Target, the flagellar assembly factor FliW from Eubacteriales: MQINTEPFGAIEIHEEDVITFPEGIPGFEELRRFTLLSMGEGFVNFFWLQSLERPEICFVVTDPFVIYNGYEVKLEDADVEFLGITSPDTVLTLVVVVIPEDPRDIRVNLKAPLIINVEKKLGKQVLQQDESLPIRYYLNR

Starting nanobody, numbered sequentially along the chain: QLQLVESGGGLVQAGGSMRLSCAASRNIILTYMGWHRQAPGKQRELVAKILGERINYADSVKGRFTISRDNTKNTVYLQMNSLKVEDTAVYYCAAFSDTSTVDYWGQGTQVTVSS

Here is the predicted structure of the unmutated complex.
Amino acid sequence: MQINTEPFGAIEIHEEDVITFPEGIPGFEELRRFTLLSMGEGFVNFFWLQSLERPEICFVVTDPFVIYNGYEVKLEDADVEFLGITSPDTVLTLVVVVIPEDPRDIRVNLKAPLIINVEKKLGKQVLQQDESLPIRYYLNR
Amino acid sequence: QLQLVESGGGLVQAGGSMRLSCAASRNIILTYMGWHRQAPGKQRELVAKILGERINYADSVKGRFTISRDNTKNTVYLQMNSLKVEDTAVYYCAAFSDTSTVDYWGQGTQVTVSS
């Protein structure tokens, strides 16, 4: 299937590459279909989370387990049921990257990971209850 | 439709090292990828599998083999160290639909470990 993107123009994706966020993402609740795209050489752990509905809406995401020592995610039973998770082996965890003009201020929100069931192709942003998790964790400081 | 092409197999002496590569025909970011092997007269068995940072190894290869991926190249690797004669097998790249079901196989690459 062909989709429009602002970063890459029109691209071809497979239907298996589509992730459904049934409730959207907070602030973008109307956007429910996304795909992950590689950012290219030199950005191995960074991805575009591209909306299928709005070509101009694209998040940068990364793997929190690579960047934060001892990162843990707790899912409540309701989140496990909502996402259809039957095994932890099917769970992909990502965090949204904020990229301001000054690259020293590049940061992630570790308290609000995106949880993706790759088997069911379902995603949800799940606010963590751990008050010690930073909302602003800087990558270049 | 996902095509998988293995490379890097061959002959190696026991104690040696070898790296296998599996090139995928499309984006594998959301795809649970892995390696299986089939020794002569044996059933095909899981060697390693990877999704994001989630990695699993068969007990017989833990500490000797390392699976990794480069999503910018749609490629999965298997670094095999401290090879043993019993590691001799055809190695297959696999893409899983779930934790146990393989949807796509490569054609395989032969690894032969000589004593």

All structures and binding changes described here were computed from predicted interfaces, not measured.

The first variant, I29W/Y104N, was made from the starting nanobody, the initial template. I29 in CDR1 rested against target L36, L37, S38 and F47, while Y104 in CDR3 only grazed target E16. Predicted affinity fell sharply, and the template was kept. The complex could not be modelled reliably, so the new contacts were unknown. Tryptophan may have been too bulky for the patch that held isoleucine, but its effect was not separated from that of Y104N.

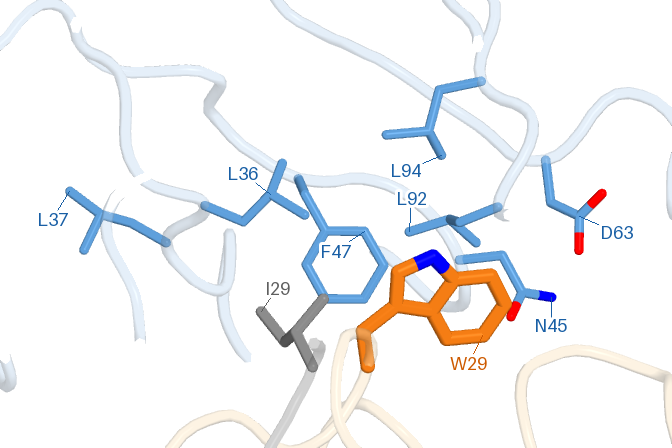
I29W near target L36, L37 and F47, with the old side chain gray, the new one orange and target residues blue. These views use one predicted model apiece and draw its polar contacts as dashes; a bond that most other predictions lack is treated as absent in the text.

In L30M/D98F, the CDR1 leucine had contacted target D17, I19 and L36, and the CDR3 aspartate had sat near the similarly charged target E119. The modelled interaction was about as strong as before, and neither mutation was retained. M30 kept the leucine's partners and also reached target V118, while F98 lay against E119. Methionine plausibly served as a similar hydrophobic filler, and removing the like charge brought no evident benefit in this pairing.

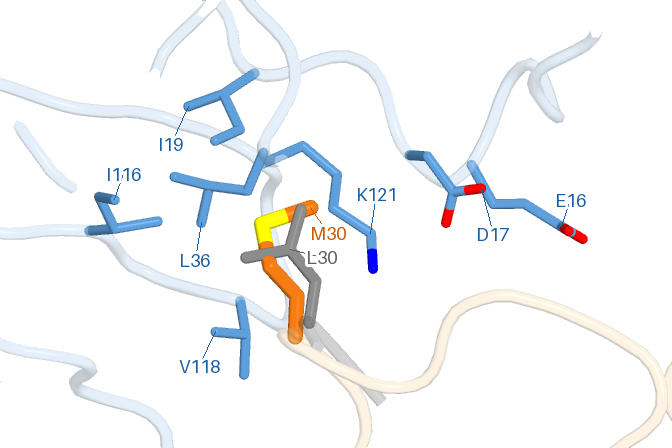
L30M among target D17, I19, L36 and V118.

E53H/R54K altered adjacent CDR2 residues. E53 touched target F65, V66 and the acidic D63, while R54 contacted target P88 and D89 and hydrogen-bonded to the P88 backbone. Predicted affinity rose, and this variant became the template. H53 leaned on F65, and K54 preserved the arginine's contacts while adding target V91. Relief of repulsion from D63 was a likely reason, although the two mutations were assessed together.

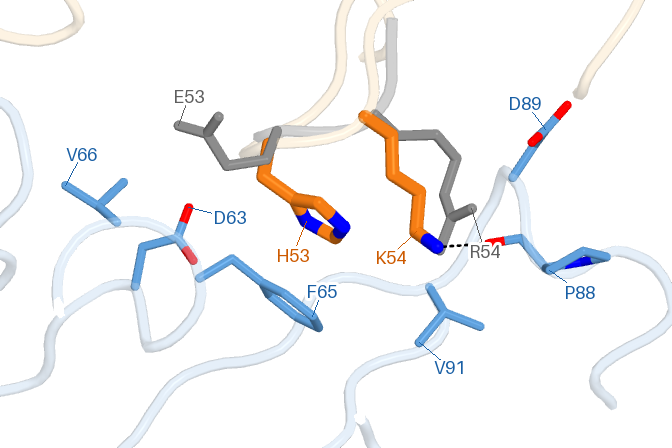
E53H and R54K beside target D63, F65, P88, D89 and V91.

K54R/T99S restored arginine where lysine had bonded to the target P88 backbone, and trimmed a CDR3 threonine that touched target D89. The pair was predicted to strengthen binding and was carried forward. R54 hydrogen-bonded to the backbone at both P88 and V91 of the target, and S99 stayed against D89. Either the added bond or the smaller side chain at position 99 could have helped.

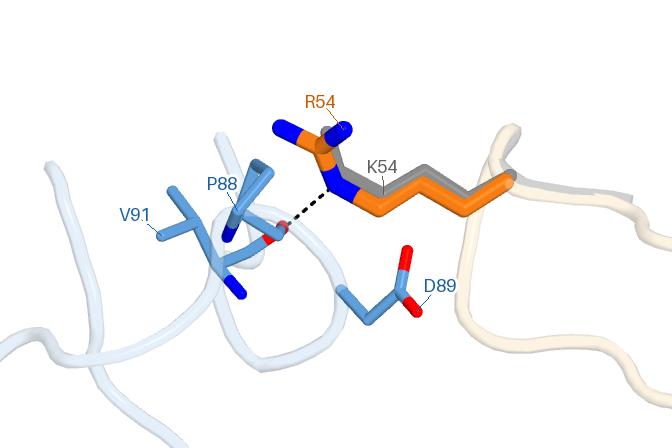
K54R next to target P88, D89 and V91.

Both residues mutated in K49W/S99Y faced target D89: K49 in CDR2 formed a salt bridge with it, and S99 lay alongside it. The modelled interaction became much weaker, so the template stood. W49 touched D89 without pairing with its charge, and Y99 hydrogen-bonded to it. Binder Y32 and N71 gained hydrogen bonds, whereas L51 lost contact with target T90. Two large aromatics may have crowded this target loop, with the missing positive charge possibly adding to the cost.

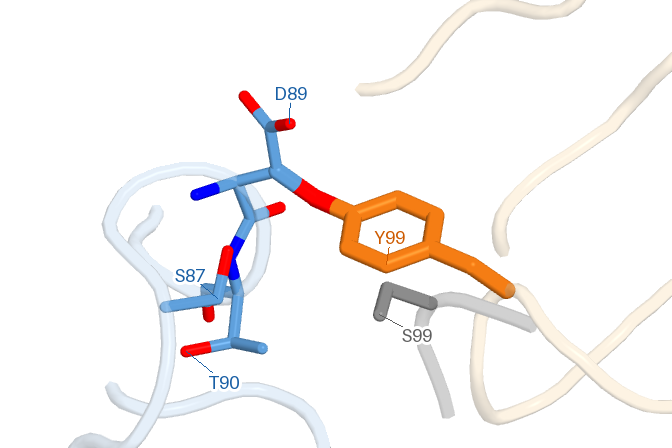
S99Y beside target S87, D89 and T90.

H53G/S99P removed the histidine resting on target F65 and replaced the serine next to target D89. This variant was expected to be a far weaker binder and was dropped. The G53 backbone hydrogen-bonded to target D63, and P99 touched target S87, D89 and T90. However, the F65 contact disappeared, as did the bonds from binder N27 to target L36 and from binder R54 to target V91. Glycine loosens a backbone and proline restricts it, so either could have disturbed the loops.

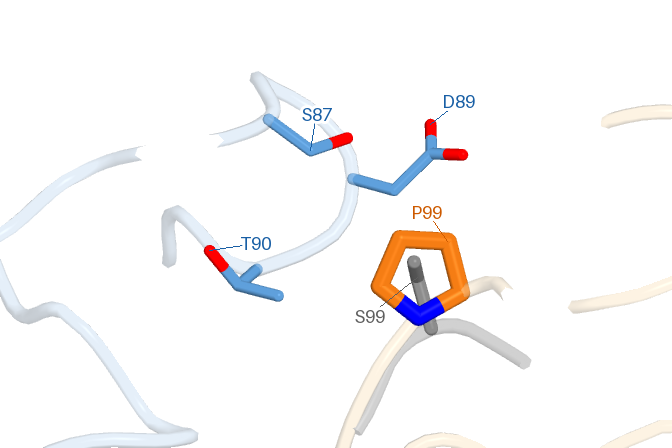
S99P against target S87, D89 and T90.

H53E/S99P changed the same partners of target F65 and D89, this time returning glutamate to position 53. Predicted affinity fell steeply, leaving the template unchanged. E53 contacted target D63 and V66 instead of F65, and P99 met target D89 and T90. Renewed repulsion from D63 was a plausible cause. Proline was also suspect, being common to this variant and the preceding one, but it was not tested alone.

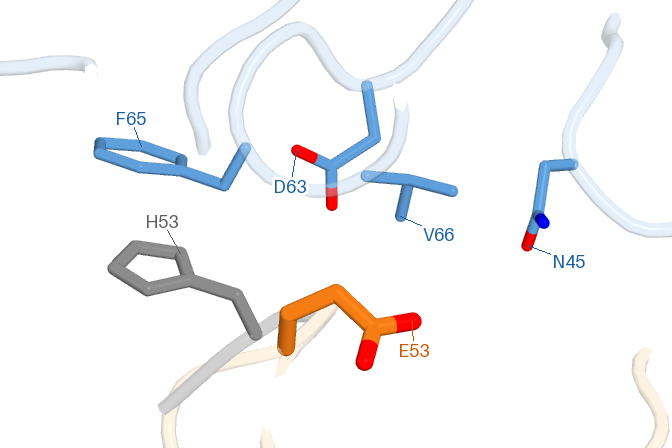
H53E near target D63, F65 and V66.

The single mutation R54K replaced an arginine that touched target P88 and D89 and bonded to the backbone of target P88 and V91. Predicted binding was essentially unchanged, and the template retained arginine. Lysine made the same backbone bonds, suggesting that either long, basic donor suited this site. By inference, the earlier gains owed more to E53H and T99S than to the accompanying exchanges at position 54.

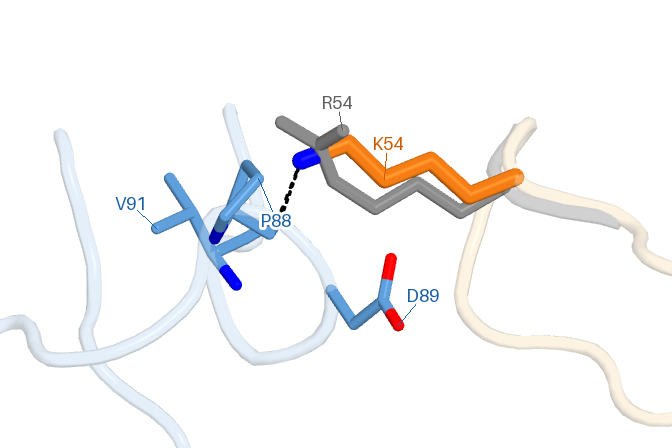
R54K alongside target P88, D89 and V91.

In G52E/D98E, the CDR2 glycine had made only glancing contact with target D63 and L92, and D98 had lain against target E119. The mutations were predicted to weaken binding greatly and were discarded. E52 reached target F47 and L92 but brought its charge close to D63, while E98 remained beside E119. A carboxylate between hydrophobic and acidic neighbours was probably unfavorable, and lengthening residue 98 left its charge mismatch unresolved.

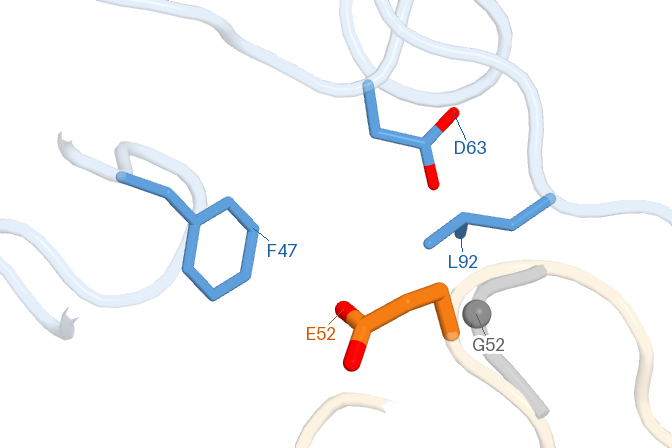
G52E among target F47, D63 and L92.

R26H/H53L replaced a CDR1 arginine that lay on target H14 and formed salt bridges with target E16 and D17, along with the histidine contacting target F65. The modelled interaction got far weaker, and the template was kept. H26 hydrogen-bonded to H14 but made no salt bridge, and L53 touched target D63 rather than F65. Histidine is shorter than arginine and mostly neutral, so lost charge pairing may have contributed, as may the lost F65 contact.

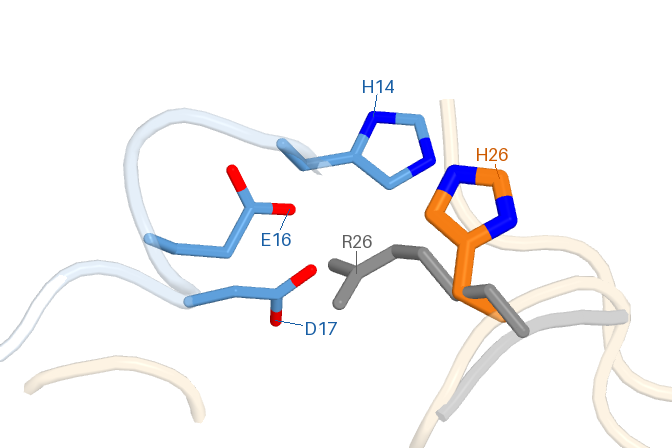
R26H facing target H14, E16 and D17.

T31R changed a CDR1 threonine that had no consistent contact with the target. The variant was expected to be a stronger binder and became the template. R31 formed a salt bridge with target E16, and backbone hydrogen bonds appeared between binder Y32 and target D89 and between binder N71 and target S38. The salt bridges from binder R26 to target D17 and binder K49 to D89 were lost, as was the contact of binder L30 with target L36. Added positive charge beside the acidic helix, together with the new bonds, apparently outweighed those losses.

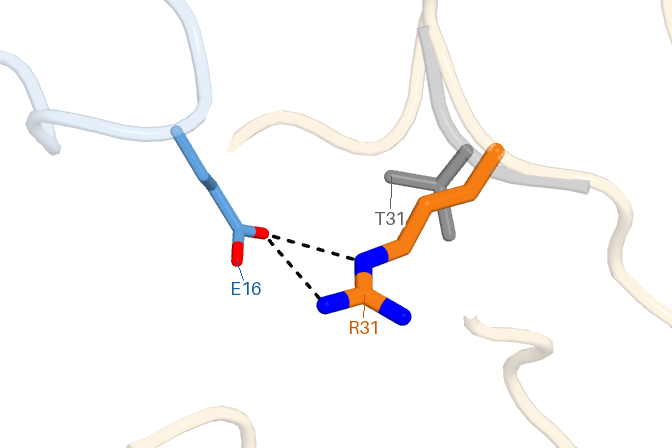
T31R beside target E16.

N27E mutated a CDR1 asparagine that touched target D17 and hydrogen-bonded to the target L36 backbone. Predicted affinity fell, and the mutation was not retained. E27 instead contacted target L37 and bonded to the side chain and backbone of target S38, while binder R26 regained its salt bridge with D17. These contacts did not clearly explain the decline. Possible costs were the loss of the amide donor and the extra negative charge near an acidic surface.

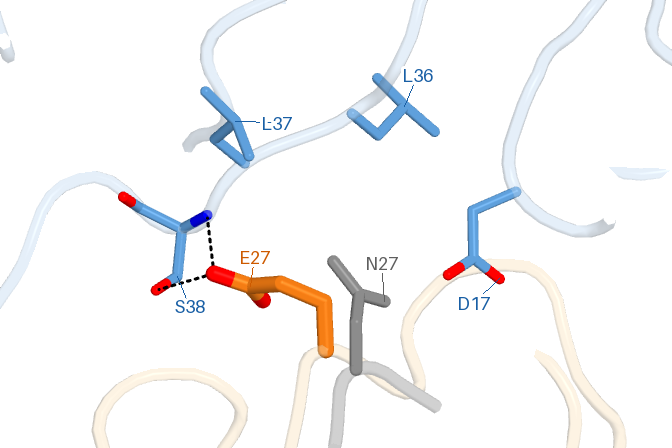
N27E near target D17, L36, L37 and S38.

R26Q/R31H exchanged both arginines paired with target E16, of which R26 also touched target H14. This was predicted to weaken binding substantially, so both arginines stayed. Q26 hydrogen-bonded to H14 and E16, whereas H31 scarcely reached target E16 and D17. Neutral hydrogen bonds seemed a poor substitute for charge pairing here, although the share of each mutation was unresolved.

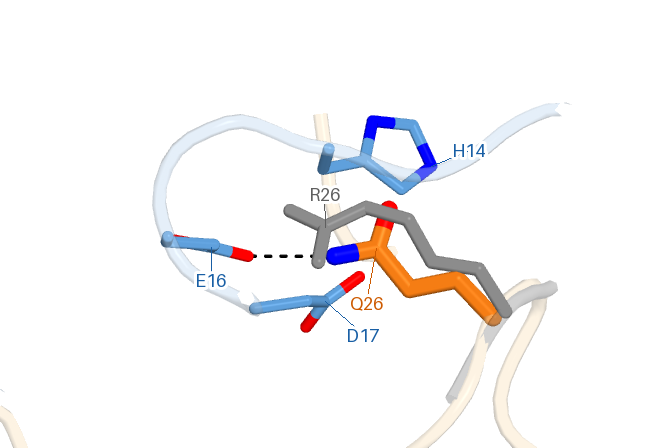
R26Q next to target H14, E16 and D17.

N27P/I29T replaced the asparagine bonded to the target L36 backbone and the isoleucine seated against target L36, L37 and F47. The modelled interaction became much weaker, and the variant was set aside. P27 merely brushed target D17, and T29 kept only F47 of the isoleucine's partners. Proline cannot donate a hydrogen bond, and threonine is smaller and more polar than isoleucine, so both may have loosened the hold on this target strand.

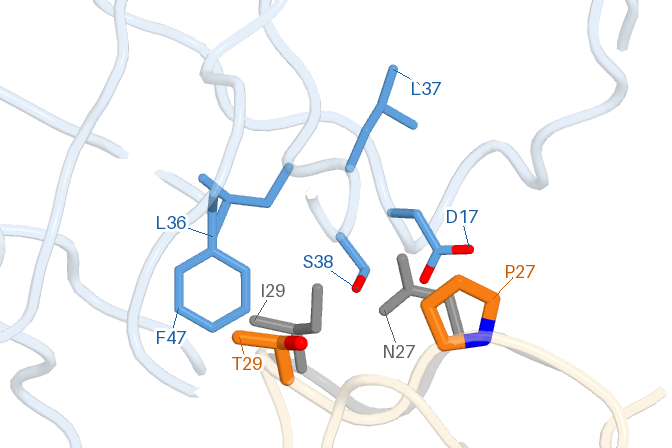
N27P and I29T along target D17, L36, L37 and F47.

L30Y enlarged a CDR1 residue that in this template lay among target D17, I19, V118 and K121. Predicted affinity fell markedly, and leucine was kept. Y30 hydrogen-bonded to target T35 and to the backbone of target D17 and L36, but no longer reached V118 or K121. Binder framework residues N71 and T72 also lost their contacts with target S38. Because flexible methionine had been tolerated in an earlier pairing, the rigid ring may have shifted the binder at a cost that its new bonds did not repay.

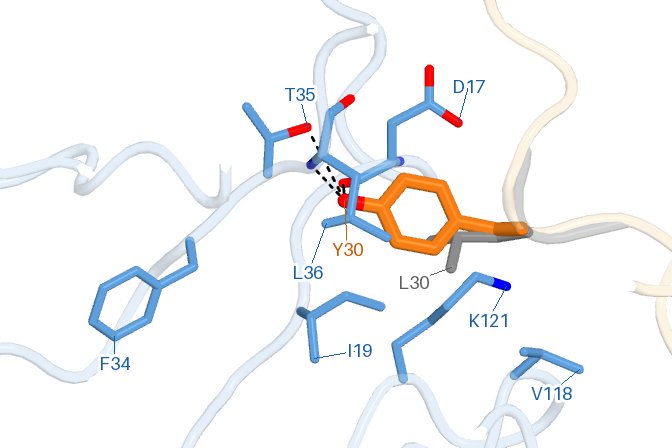
L30Y among target D17, I19, T35, L36, V118 and K121.

The best design overall carried T31R/E53H/T99S, had a confidently modelled interface and was expected to be a far stronger binder than the starting nanobody. Its sequence was: QLQLVESGGGLVQAGGSMRLSCAASRNIILRYMGWHRQAPGKQRELVAKILGHRINYADSVKGRFTISRDNTKNTVYLQMNSLKVEDTAVYYCAAFSDSSTVDYWGQGTQVTVSS

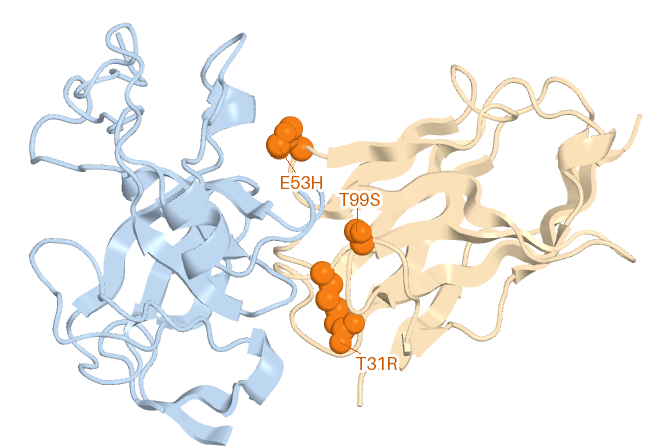
The whole final complex, with the target pale blue, the binder pale orange and side chains that differ from the start as orange spheres.

Taken together, the predictions favored a CDR1 combining positive charge with aliphatic packing. Binder R26 and R31 paired with target E16, N27 bonded to the target L36 backbone, I29 covered target L36, L37 and F47, and leucine, or possibly methionine, at position 30 lay against target I19 and V118. In CDR2, they favored histidine at position 53 against target F65 and either arginine or lysine at position 54 for the backbone of target P88 and V91. In CDR3, a small serine at position 99 appeared to suit target D89. Binder Y32, L51, N71 and T72 completed the interface but were never varied.

The predictions disfavored acidic residues at binder position 27 or near target D63, loss of the CDR1 arginines, large aromatics at positions 29, 30, 49 and 99, glycine or leucine at 53, threonine at 29, and proline at 27 or 99. Of these, only N27E and L30Y were tested singly, so the rest remained inferences from paired mutations. New hydrogen bonds often accompanied weaker predicted binding, and matching charge and side-chain size to the target surface was the better guide.